# Mutational analysis of a minibinder against Desulfovibrio PilZ

The target is the pilus assembly protein PilZ from Desulfovibrio, or possibly one domain of it.

Target sequence: MNSFEFSIGGEESARRAFRAQVPGLEVWVAEHDAAYSVKDVSATGLAVQTQGKPFKEGQSVHLDMMISKRLFISQLPCKVVRVLASGVVAFDFLELDRRQEARLDKLVLEVQKRSIAKKRTGLEED

Starting minibinder: QYELSRKEYYELFLSNFRAFFAQGRRRGKDAEEIKRILYYRFLEMAKDEGLELPEQFVLGLVEEVQ

Every structure and binding outcome described here comes from prediction, and none has been measured.

## L12N

L12N is predicted to diminish binding sharply. In the parent sequence, L12 of the binder's first helix packs against target L109, Q112 and I116, whereas the variant has no reliable bound arrangement. A small polar amide probably cannot replace leucine on this largely nonpolar patch.

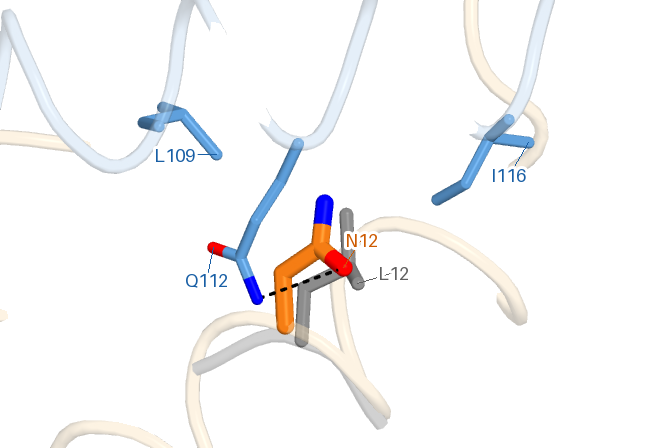
L12N beside target L109, Q112 and I116, with the old side chain in gray, the new one in orange and target residues in blue. Here and below, any dashes link polar atoms that lie close in one sampled model; a bond that most other predictions lack is treated as absent in the text.

## Y2H/E8R

This variant ranks worse than the parent sequence. Originally, loop residue Y2 rests on target A117, and E8 in the first helix forms a salt bridge with target R120. The mutated binder cannot be placed confidently. Repulsion between R8 and R120 is plausible, but Y2H may also contribute.

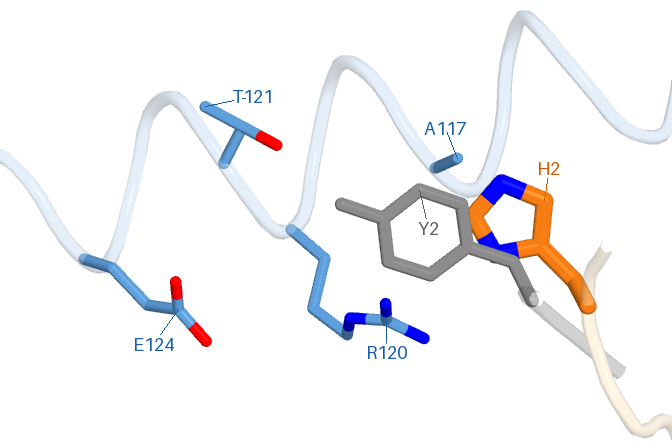
Y2H with target A117, R120, T121 and E124.

## L12Y

The modelled interface deteriorates with L12Y, though less severely than with asparagine. Tyrosine still touches target Q112 but loses leucine's packing against L109 and I116, suggesting that shape matters here as well as hydrophobicity.

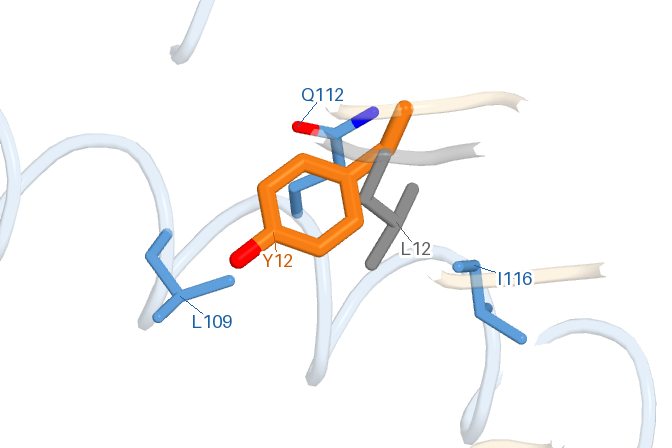
L12Y with target L109, Q112 and I116.

## F13D

F13D ranks far worse. The original phenylalanine, in the first helix, lies against target L109, and no dependable complex emerges with aspartate. The likely cause is the replacement of a large nonpolar surface with a charge beside a leucine.

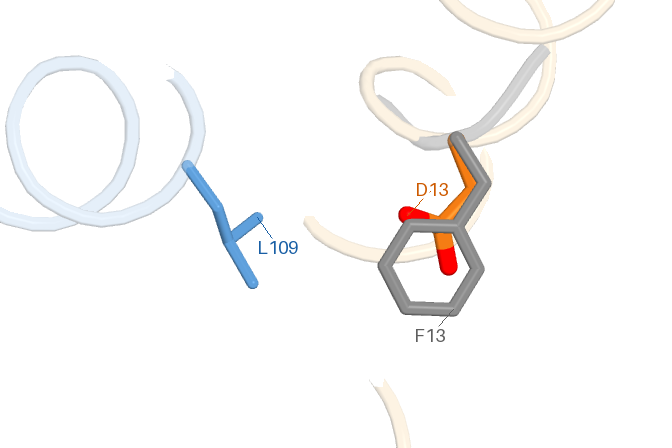
F13D near target L109, with the variant superimposed on the parent's pose.

## Y9M/Q23S

Predicted binding is essentially unchanged by Y9M/Q23S, both in the first helix, so the parent sequence is retained. Methionine packs against target L109 and K113, which tyrosine only grazes. Serine still touches target T44 but lacks glutamine's hydrogen bond to its backbone, and binder R27 stops packing on target L94. These gains and losses may cancel.

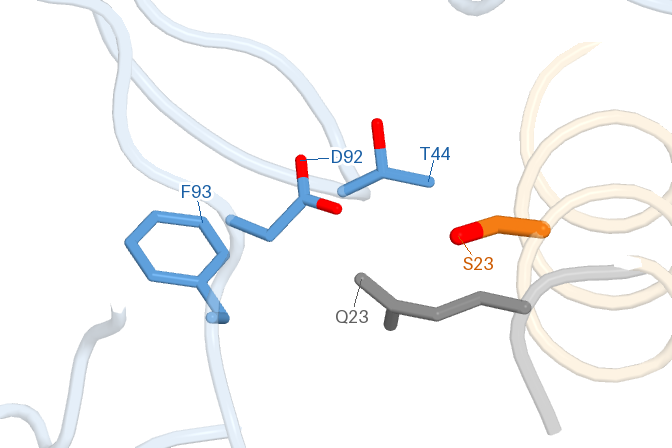
Q23S with target T44, D92 and F93.

## L12E/A19V

With L12E/A19V, the modelled interface deteriorates greatly. In the parent, L12 covers target L109, Q112 and I116, and A19, further along the helix, touches target A17; the variant's placement is uncertain. A charge at position 12 probably suits that patch poorly, although valine's effect cannot be separated.

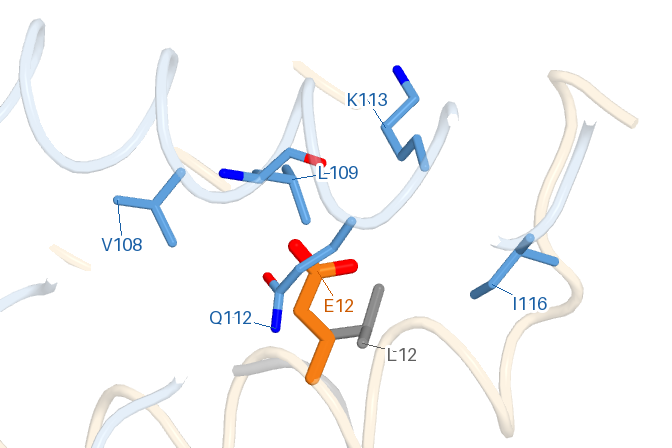
L12E with target V108, L109, Q112, K113 and I116, superimposed on the parent's pose.

## L12P

Proline at position 12 is predicted to diminish binding drastically, and yields no credible docking. Besides removing the leucine that meets target L109, Q112 and I116, it lacks a backbone amide hydrogen and may distort the binder's helix.

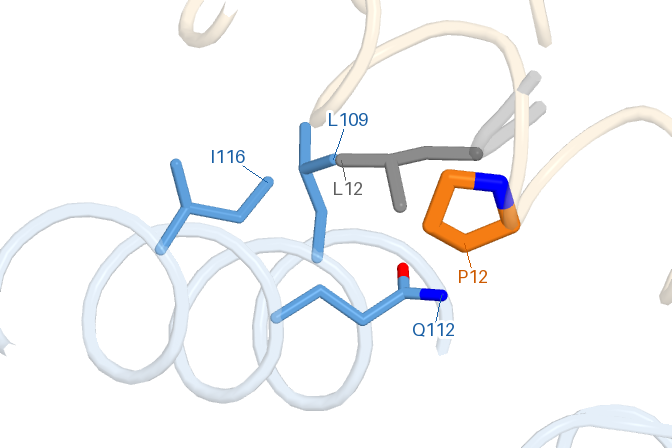
L12P with target L109, Q112 and I116, superimposed on the parent's pose.

## E11D

E11D is predicted to boost binding greatly and becomes the parent sequence. Neither glutamate nor aspartate at this first-helix position touches the target consistently, so the contacts do not explain the gain.

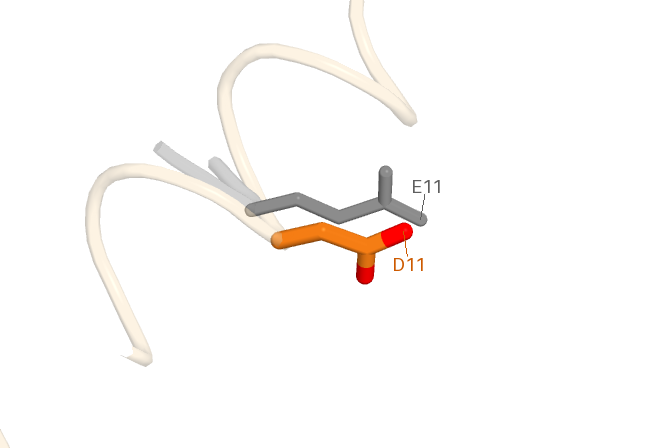
E11D, with no target residue close enough to be drawn.

## Q23R/E49R

Q23R/E49R ranks worse than the new parent. Position 23 exchanges packing on target T44 for packing on E101 and salt bridges with E101 and D105. In the binder's second helix, position 49 switches its salt bridge from target K113 to E110. The new ion pairs apparently fail to compensate for the original contacts, though either mutation could be responsible.

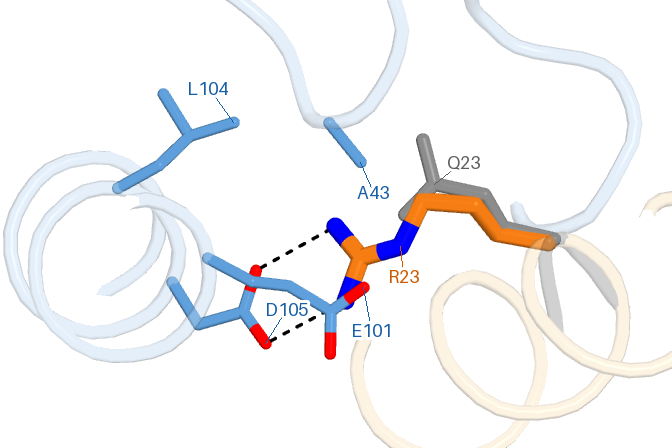
Q23R with target A43, E101, L104 and D105, with the parent binder superimposed on the new pose.

## F20I/I37K

The modelled interface improves with F20I/I37K, and both mutations join E11D in the parent sequence. In the first helix, phenylalanine packs on target A43 and T44, while isoleucine keeps only A43. Position 37, in the second helix, has no persistent target contact before or after, but binder R41 gains packing on target D105. The pair may let the helices settle more favorably; neither mutation can be credited alone.

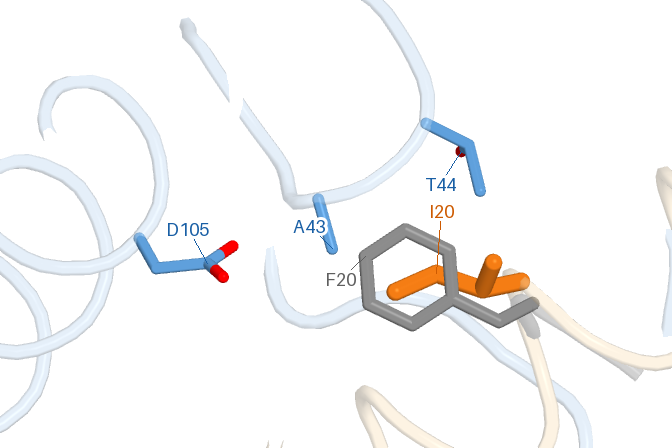
F20I with target A43, T44 and D105.

## E8M/R41P

A steep fall in predicted binding follows E8M/R41P. In the parent, E8 pairs with target R120, while R41 in the second helix packs against and forms salt bridges with target E101 and D105. The variant has no trustworthy bound model. Both charges are removed, and proline may additionally disrupt the helix.

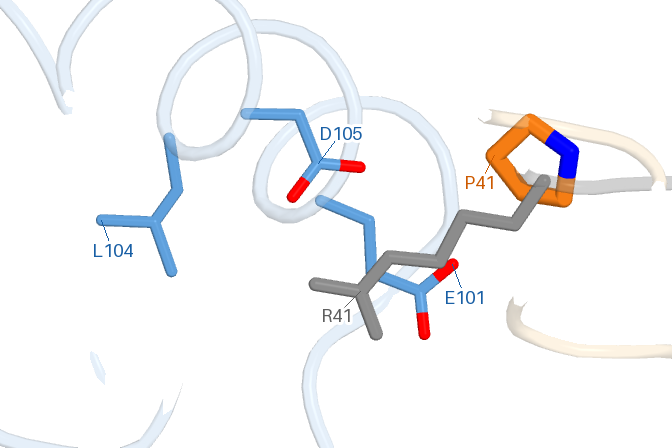
R41P with target E101, L104 and D105, superimposed on the parent's pose.

## I20N

I20N ranks far worse. Isoleucine packs on target A43, whereas asparagine only brushes A43 and T44, and a new hydrogen bond from binder R27 to the backbone of target L94 does not make up the loss. Since phenylalanine also packs here, position 20 appears to need a nonpolar side chain.

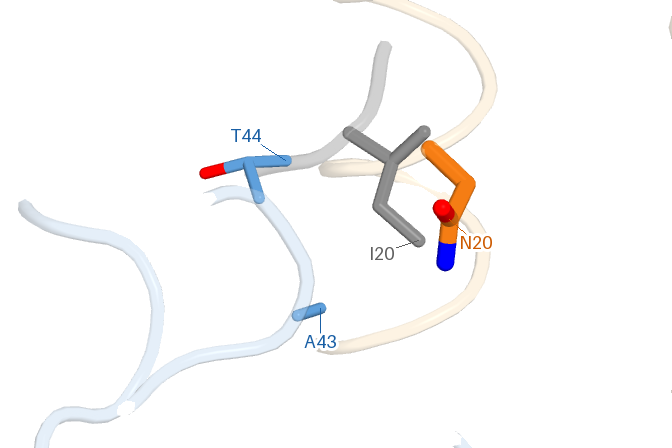
I20N with target A43 and T44.

## K29M/R41T

The modelled interface deteriorates severely with K29M/R41T, and the binder's position becomes uncertain. In the parent, loop residue K29 pairs with target E95, and R41 with target E101 and D105. Removing both positive charges probably spoils the match to this acidic surface, although their shares are unresolved.

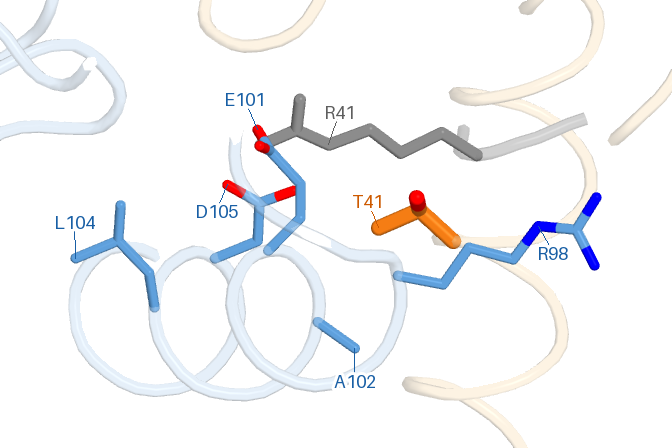
R41T with target R98, E101, A102, L104 and D105.

## R18Q/R25K

R18Q/R25K, both in the first helix, is predicted to diminish binding substantially. R18 packs on target A14, while glutamine makes only glancing contact with target R15. Neither residue at position 25 engages the target steadily. The lost packing may contribute, but hardly explains so large a decline.

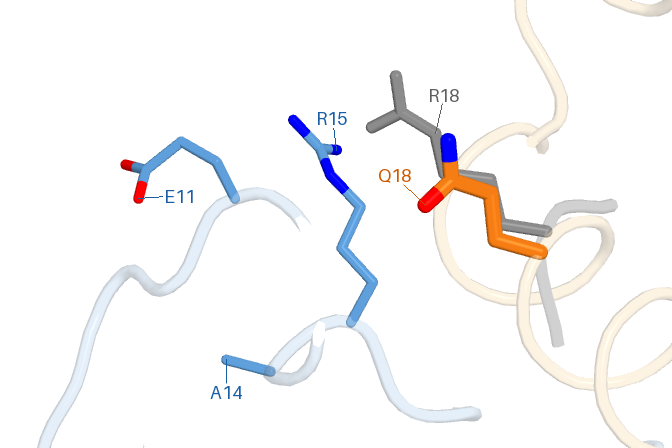
R18Q with target E11, A14 and R15.

## E8L

On its own, E8L ranks far worse. Leucine packs on target I116, but the salt bridge to target R120 disappears, as does binder E3's backbone hydrogen bond to that arginine. Elsewhere, binder Y9 gains packing on target L109, N16 a hydrogen bond to the target F18 backbone, and K37 a salt bridge with target E101. That these do not compensate suggests that the acidic partner for R120 is important, consistent with the variants containing E8R and E8M.

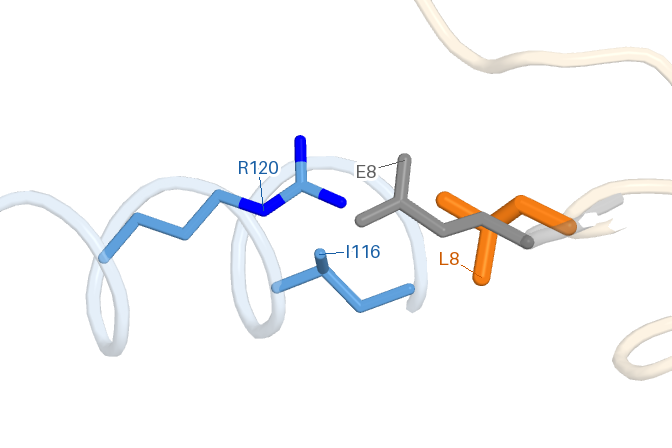
E8L with target I116 and R120.

## S15I/M45R

S15I/M45R is predicted to boost binding, and both mutations are kept. In the first helix, serine only skims target A14, R16 and F18, whereas isoleucine packs on F18. In the second, arginine retains methionine's packing on target D105, adds a salt bridge to it and reaches A102. Binder E44 also gains a salt bridge with target R98, while R41 loses its packing on D105. Both mutations look chemically suited to their neighbors, but their contributions are not isolated.

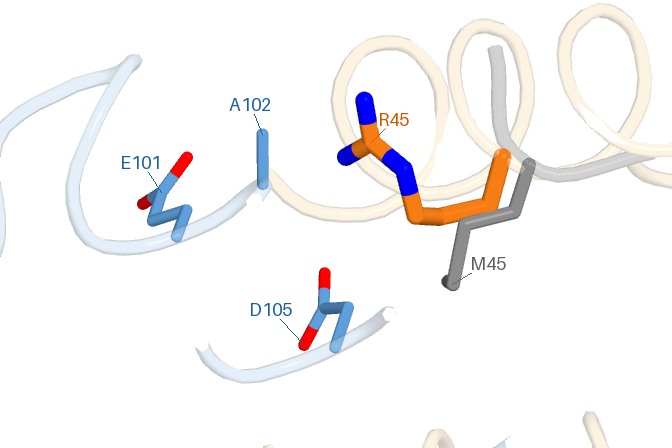
M45R with target E101, A102 and D105.

## The resulting design

The best design carries E11D/S15I/F20I/I37K/M45R. It ranks far better than the starting minibinder, and its interface is modelled with confidence.

Final sequence: QYELSRKEYYDLFLINFRAIFAQGRRRGKDAEEIKRKLYYRFLERAKDEGLELPEQFVLGLVEEVQ

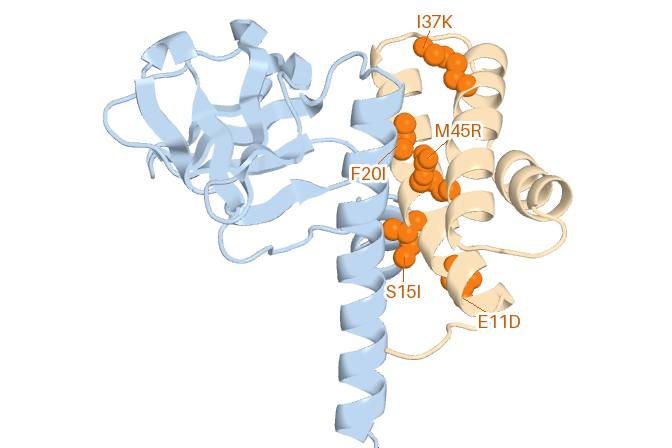
The final complex, with the target in pale blue, the binder in pale orange and side chains that differ from the start as orange spheres.

## What PilZ wants from a binder

The predictions favor a nonpolar face on the binder's first helix: L12 against target L109, Q112, K113 and I116, F13 against L109, and I20 against A43. I15 extends this face to target F18, although its benefit is seen only together with R45. Binder N16 and Q23 add hydrogen bonds to target Q112 and the T44 backbone, though the latter appears dispensable, at least alongside Y9M.

Around this face, the models favor complementary charges. An acidic residue at binder position 8, facing target R120, is best supported. In the final model, binder R41 and R45 meet the target's E101/D105 patch, K29 and K37 meet E95, and R27 meets D92, while binder E44 and E49 pair with target R98 and K113. D11 is also favored, for reasons the contacts leave open.

The predictions argue against polar or charged residues at positions 12, 13 and 20, tyrosine or proline at 12, and loss of the acid at 8. Paired mutations also counsel against replacing R41 or R18. Additional salt bridges or packing do not guarantee a better rank when they displace established contacts.